# Fitting a helical minibinder to an AraC effector-binding domain

How can a helix cover a greasy, aromatic surface while also accommodating the polar and acidic groups around it? That is the problem posed by this site on an AraC effector-binding domain-containing protein from Corynebacterium.

The target sequence, possibly one domain of the protein: MTRDPITTSPAHIIVASRETVPVNRLQEYFDRAFTRAFEAVQSAGAQPAGPPRAYYFSPLTDVVDLAAGFPVAEEHAAAVEAAFPDLVHRIPESRVAVARHRGPYDQLGATWQEHTENVRQLGLQTGPVFWEEYVTMPTPEADPADMITDLYVTLA

The starting minibinder, 91 residues long: KISFRSALRRLIRVLVQFKMFALYFDAQLAELEKEDENNEEAAEELERKYEEKFEAYQDLIDEAQALLERLKALRENGGDDGDDFDDDFDQ

In silico complex, binder last:
Amino acid sequence: MTRDPITTSPAHIIVASRETVPVNRLQEYFDRAFTRAFEAVQSAGAQPAGPPRAYYFSPLTDVVDLAAGFPVAEEHAAAVEAAFPDLVHRIPESRVAVARHRGPYDQLGATWQEHTENVRQLGLQTGPVFWEEYVTMPTPEADPADMITDLYVTLA
Amino acid sequence: KISFRSALRRLIRVLVQFKMFALYFDAQLAELEKEDENNEEAAEELERKYEEKFEAYQDLIDEAQALLERLKALRENGGDDGDDFDDDFDQ
Repeated sequence: MTRDPITTSPAHIIVASRETVPVNRLQEYFDRAFTRAFEAVQSAGAQPAGPPRAYYFSPLTDVVDLAAGFPVAEEHAAAVEAAFPDLVHRIPESRVAVARHRGPYDQLGATWQEHTENVRQLGLQTGPVFWEEYVTMPTPEADPADMITDLYVTLA
Repeated sequence: KISFRSALRRLIRVLVQFKMFALYFDAQLAELEKEDENNEEAAEELERKYEEKFEAYQDLIDEAQALLERLKALRENGGDDGDDFDDDFDQ
């Protein structure tokens, strides 16, 4: 049983608005990000290939370079790109460390801290790209302790 | 004590959770209306159930934004080198 496994993330496609957003504009970004991405996927006659994701392409500072949206199968990329050329992003194959967070959002930071430390204890360095995959969708009845978020960080 | 980077991650997490919750609500509402367009009581009950959660999320967003503003103000007004602003958990 390997905690925080190292694996290869295959090359894949994300439909998302990639923007460099000042921190004080993040709410405005998220107000439209997943809705726009989902509408673009559906308008192409496709469905998301997995749960929603948020990608971060640089360390977090006063400005965030991010893309929040949905993965799609390679076969649908051309249709989405034809209608929404700015929304198709190709994520290259890379080595990643993966951690699963089971629990509420306010504990996610502690899981990221443990994840980063585990990578360092293996003698590895994290790369600049990291993302979250929101495996469970929340409901009013859902127990926050049962929510699952998968954490990915590239390796340098 | 919490670093600026950690507070920013908190804000981002709350914003994402809020929007995922909103998307799920919209999907459930649409499915309910497809099954019975005339069941307005069920739609209203679903809306009431979700409204309390939306309000809770907005409170958390407001708290996270306020925290970030306080941390930004402290950084601009003070050069405290002993602060925990440099959080090793990065990414």

Every structure and binding verdict here is predicted from a model of the interface, not measured. Each variant is compared with the working design, meaning the best design so far. Mutations are always in the binder.

## The middle of helix 1

Q: What does shortening an amide side chain with Q17N do?

A: It is predicted to be beneficial. Q17 rests against target Y105, whereas N17 meets target P138. Binder R13 gains packing on target Y134 and a hydrogen bond to target T149. Binder K19 trades its contact with target F30 and salt bridge to target D31 for a hydrogen bond to the D31 backbone. The benefit may come from this wider resettling. N17 joins the working design.

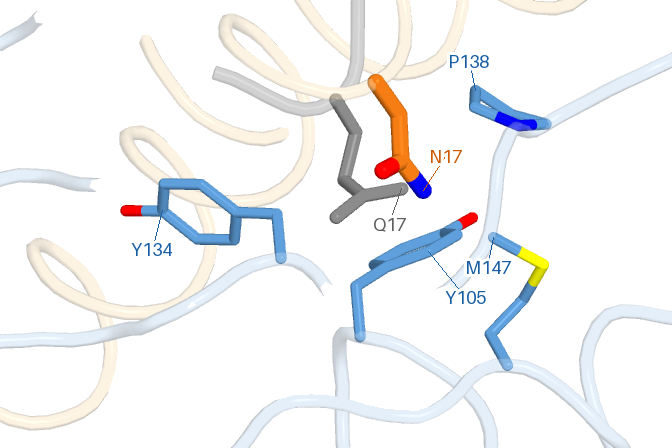
Q17N is shown with the old side chain gray, the new one orange, and target Y105, Y134, P138 and M147 blue. In every panel, a dashed line is a polar contact in that particular model; the text counts only contacts that most of the models share.

Q: How does the aromatic substitution I12W fare?

A: This variant is far less likely to bind, by the model. I12 nestles against target L26, F30 and Y56, but with tryptophan the binder finds no reliable placement. The rigid indole is probably too large for this hydrophobic pocket. I12 stays.

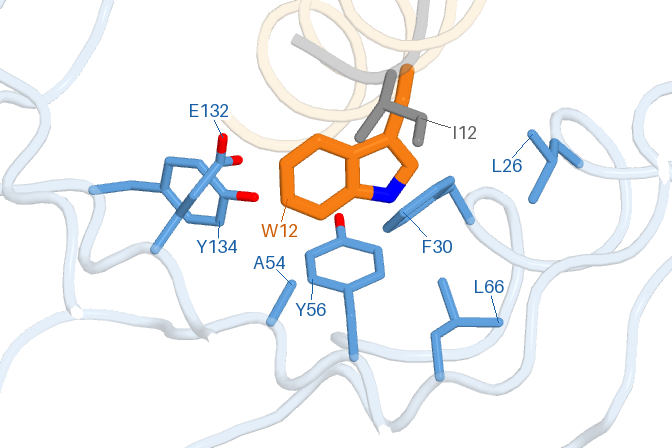
I12W is laid onto the earlier design's pose, near target L26, F30, Y56 and Y134.

## The flanks of the interface

Q: What follows from K49R, an exchange of basic residues on helix 2?

A: The mutation is predicted to be neutral. Both side chains form a salt bridge with target E141, so either positive group appears to serve. K49 is retained.

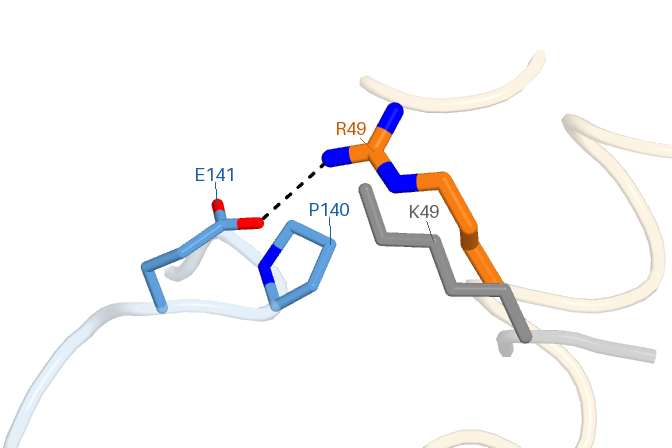
K49R appears beside target P140 and E141.

Q: What about a hydrocarbon side chain there, K49L?

A: It is predicted to be highly deleterious. Leucine cannot reproduce the salt bridge to target E141, and the modelled complex becomes uncertain. Losing a positive charge beside this acidic loop is a plausible cause. The working design keeps lysine.

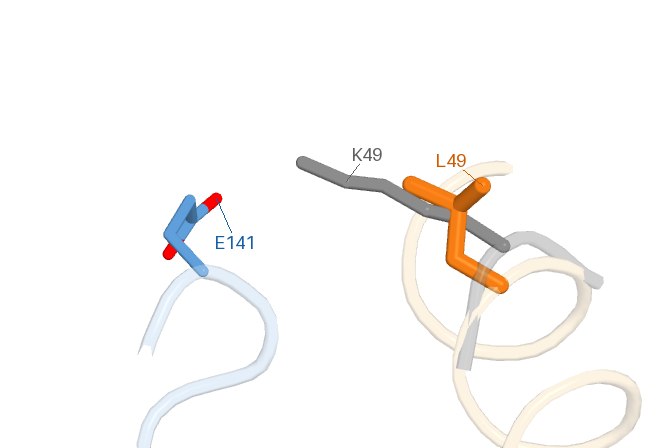
K49L is overlaid on the earlier design's pose beside target E141.

Q: Does moving a side-chain branch with L8I, on helix 1, matter?

A: The change is predicted to be harmless, but no improvement. Isoleucine keeps leucine's contacts with target V23 and L60 and adds target T61. This patch seems to accept either shape, and L8 remains.

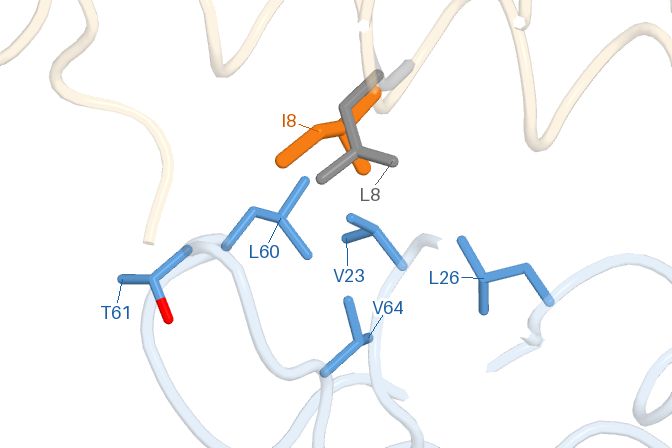
L8I is shown among target V23, L26, L60, T61 and V64.

Q: What happens when R5M removes a charge early in helix 1?

A: It is predicted to boost binding. Arginine packs against target L60 and donates a hydrogen bond to its backbone, while methionine keeps only the packing. Farther along, binder R13 reaches target M147, and binder N17 gains packing and a hydrogen bond with target Y105. An uncharged side chain may let the helix settle more favorably. M5 is carried forward.

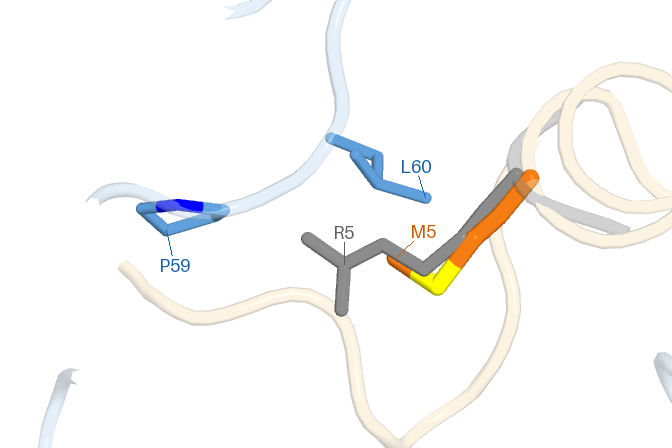
R5M is drawn next to target P59 and L60.

Q: How does M20W, later in the same helix, compare?

A: The variant is expected to be a much weaker binder. M20 touches target F34, P52, F70 and P138. Tryptophan keeps the prolines but exchanges the phenylalanines for target Y134, T136 and M137. Binder K19 and L23 gain packing, but K19 loses its backbone hydrogen bond, and binder R13 and N17 lose their packing on target M147 and Y105, respectively. Flexible methionine probably reaches a recess that indole cannot. M20 stays.

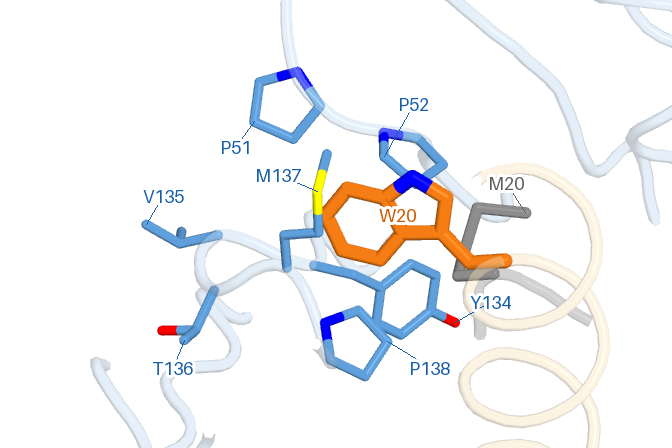
M20W is shown with target P52, Y134, T136, M137 and P138.

Q: What does K49R do now that M5 is present?

A: Again it is predicted to be neutral. Lysine now only grazes target E141, while arginine makes a salt bridge to it. Forming that ion pair seems to add little, and K49 is kept.

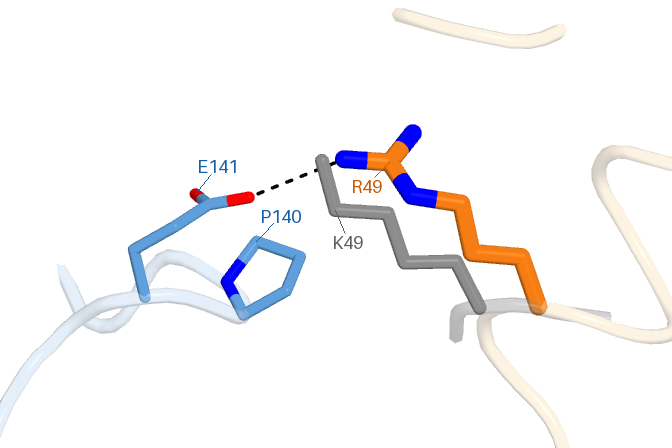
K49R is viewed with target P140 and E141.

## The aromatic patches and their surroundings

Q: What comes of trimming a helix 1 side chain with V16A?

A: It is predicted to diminish binding sharply. V16 sits against target F30, F34 and Y134, and with alanine the model cannot place the binder convincingly. Removing two methyl groups probably leaves a gap among these rings. Valine is retained.

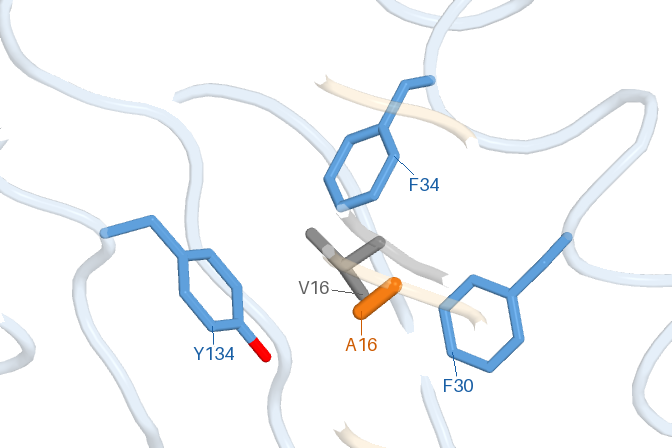
V16A is shown with target F30, F34 and Y134.

Q: And removing a hydroxyl on helix 2 with Y50F?

A: This is predicted to be harmless. Both rings lie against target P140, suggesting that the hydroxyl contributes little. With nothing gained, Y50 stays.

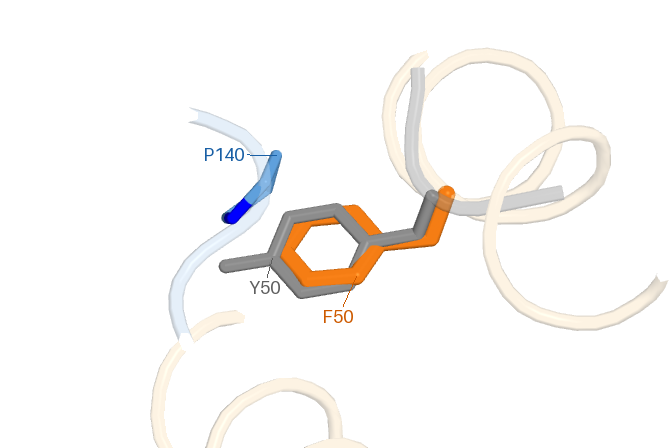
Y50F appears alongside target P140.

Q: How does helix 1 respond to V14Y?

A: The mutation is predicted to be harmful. Both side chains contact target Y105, but the surroundings change. Binder R13 and Q58 gain hydrogen bonds to target Y105 and Q27, respectively. Meanwhile, binder R10 leaves target Y105, R13 leaves target M147, and binder K19 loses its salt bridge to target D31. The bulky ring may disturb more than it contributes, and V14 remains.

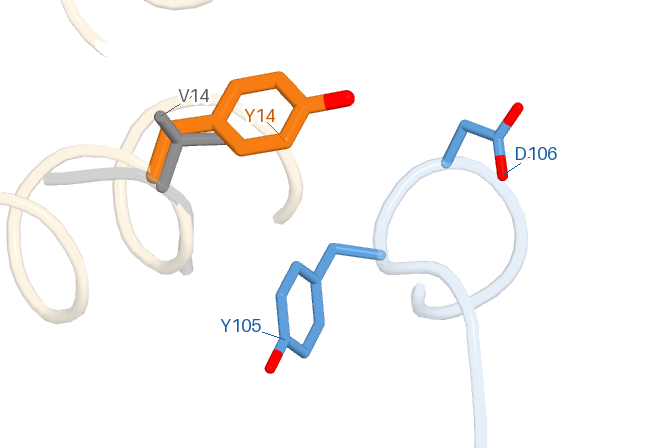
V14Y is drawn with target Y105 and D106.

Q: What does a tyrosine on helix 2, Q65Y, do?

A: The variant is about equally likely to bind, by the model. Glutamine scarcely reaches target Q27, whereas tyrosine packs against target V23 and hydrogen-bonds to the target backbone at V23 and Q27. Binder L60 loses contact with target Y105, which may offset those gains. Q65 is kept.

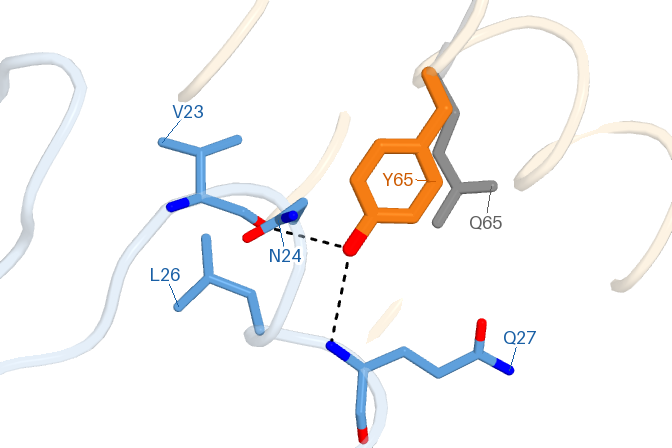
Q65Y is shown near target V23, N24, L26 and Q27.

## Contacts from helix 1 to the tail

Q: How does leucine compare with methionine in M5L?

A: The swap is predicted to be neutral. Each packs against target L60, consistent with this position accepting more than one nonpolar shape. M5 stays.

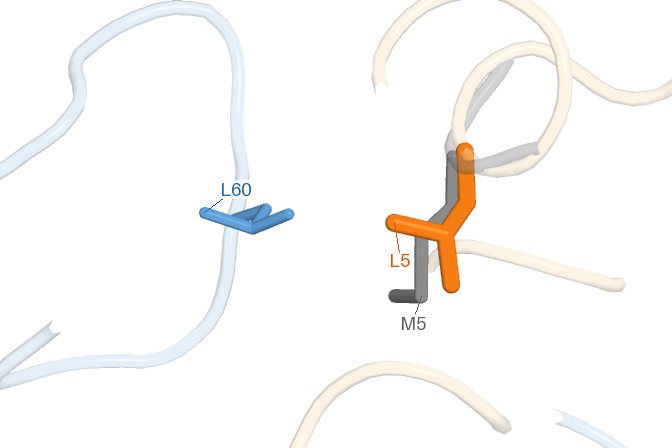
M5L appears beside target L60.

Q: What does a polar ring, F4H, do near the start of helix 1?

A: The variant is expected to bind about as well. Phenylalanine's packing on target T61 and D62 gives way to a hydrogen bond from histidine to D62, and binder M5 loses contact with target L60. The polar interaction may compensate for the lost packing. F4 is retained.

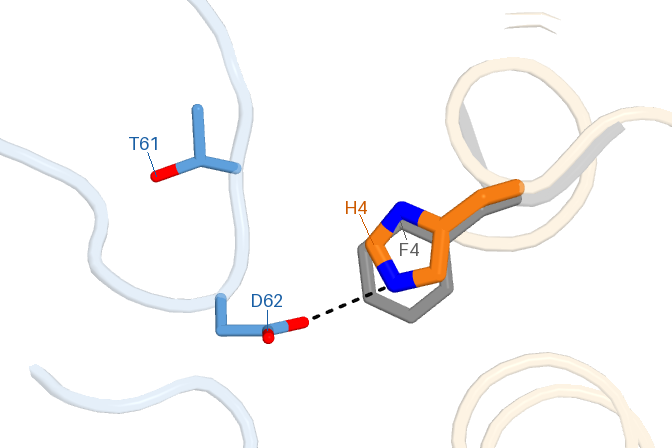
F4H is shown with target T61 and D62.

Q: What happens with a longer, unbranched side chain in I12M?

A: It is predicted to diminish binding. Methionine keeps isoleucine's contacts with target L26, F30 and Y56 and adds target L60 and V64. However, binder R13 loses target M147, and binder N17 loses both its packing and its hydrogen bond with target Y105. As with tryptophan, a longer side chain may fit this pocket poorly, here at a cost farther along the helix. I12 stays.

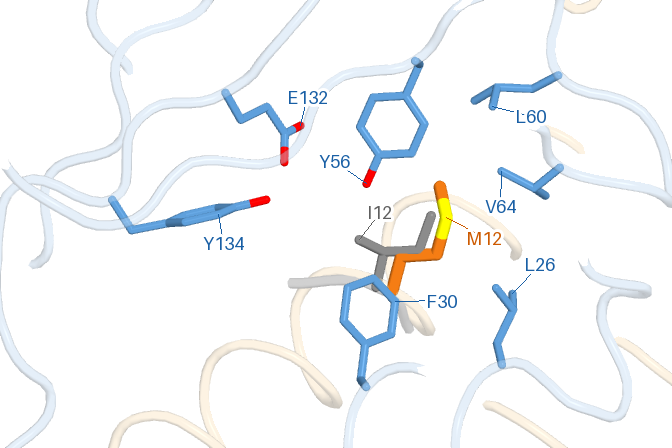
I12M is drawn among target L26, F30, Y56, L60 and V64.

Q: How does the branched substitution K49I on helix 2 fare?

A: It is predicted to be very harmful. Lysine's glancing contact with target E141 is replaced by isoleucine packing on target P140. The binder shifts, separating its R13 from target M147 and its N17 from target Y105. Since lysine makes no firm salt bridge here, local contacts do not fully explain the loss. Longer-range attraction could account for lysine and arginine outperforming both aliphatic residues. K49 remains.

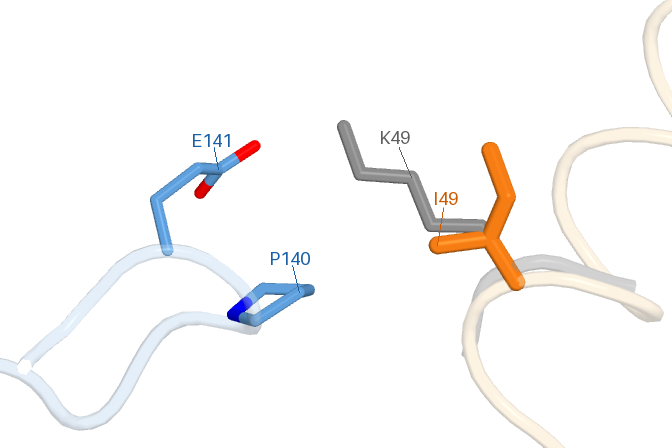
K49I is shown beside target P140 and E141.

Q: What does D87S, in the binder's tail loop, change?

A: It is predicted to be neutral. Aspartate only brushes target Q113, and serine has no consistent partner, so the position appears peripheral. The mutation is not adopted.

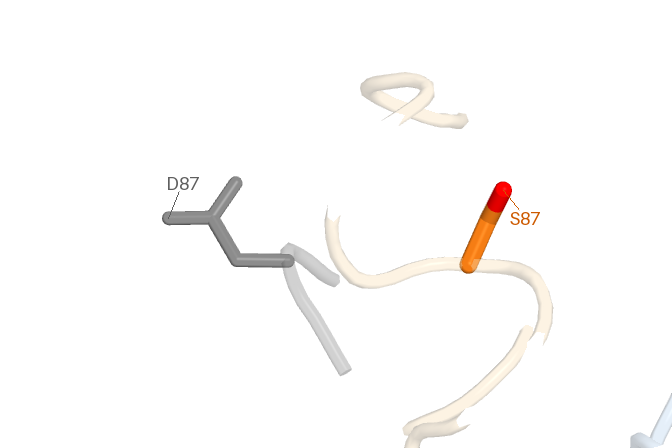
D87S is shown with the old binder laid onto the new pose and no target residue close enough to draw.

## The whole interface

The best design carries Q17N and R5M and is expected to be a much stronger binder than the starting design.

Its sequence: KISFMSALRRLIRVLVNFKMFALYFDAQLAELEKEDENNEEAAEELERKYEEKFEAYQDLIDEAQALLERLKALRENGGDDGDDFDDDFDQ

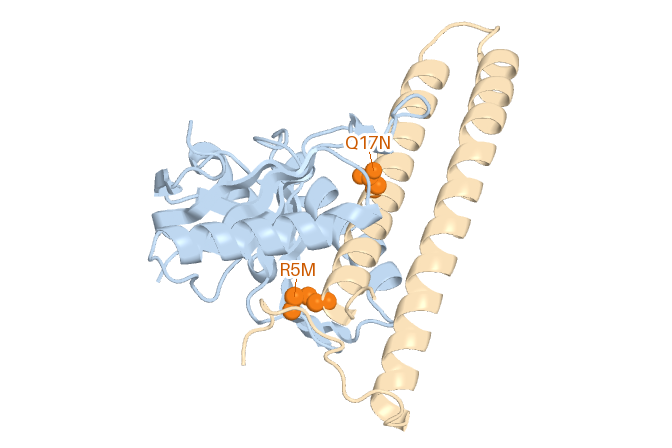
The final complex shows the target pale blue, the binder pale orange, and the side chains changed by R5M and Q17N as orange spheres.

## What this target wants from a binder

The predictions favor a helix with closely fitted hydrophobic side chains. Binder I12 suits target L26, F30 and Y56, binder V16 fills the space by target F30, F34 and Y134, and flexible binder M20 reaches target F34, P52 and F70.

Around this core, they favor a short amide at binder position 17, compact valine at 14, a nonpolar methionine or leucine at 5, and a basic lysine or arginine at 49. Binder R13 and K19 supply modelled polar contacts, although neither is tested by mutation. Binder positions 4, 8, 50, 65 and 87 tolerate the substitutions tried, without predicted gain.

The predictions disfavor tryptophan at 12 or 20, methionine at 12, tyrosine at 14, alanine at 16, and leucine or isoleucine at 49. They also suggest judging each mutation across the whole interface, since new contacts at one position can come with losses at another.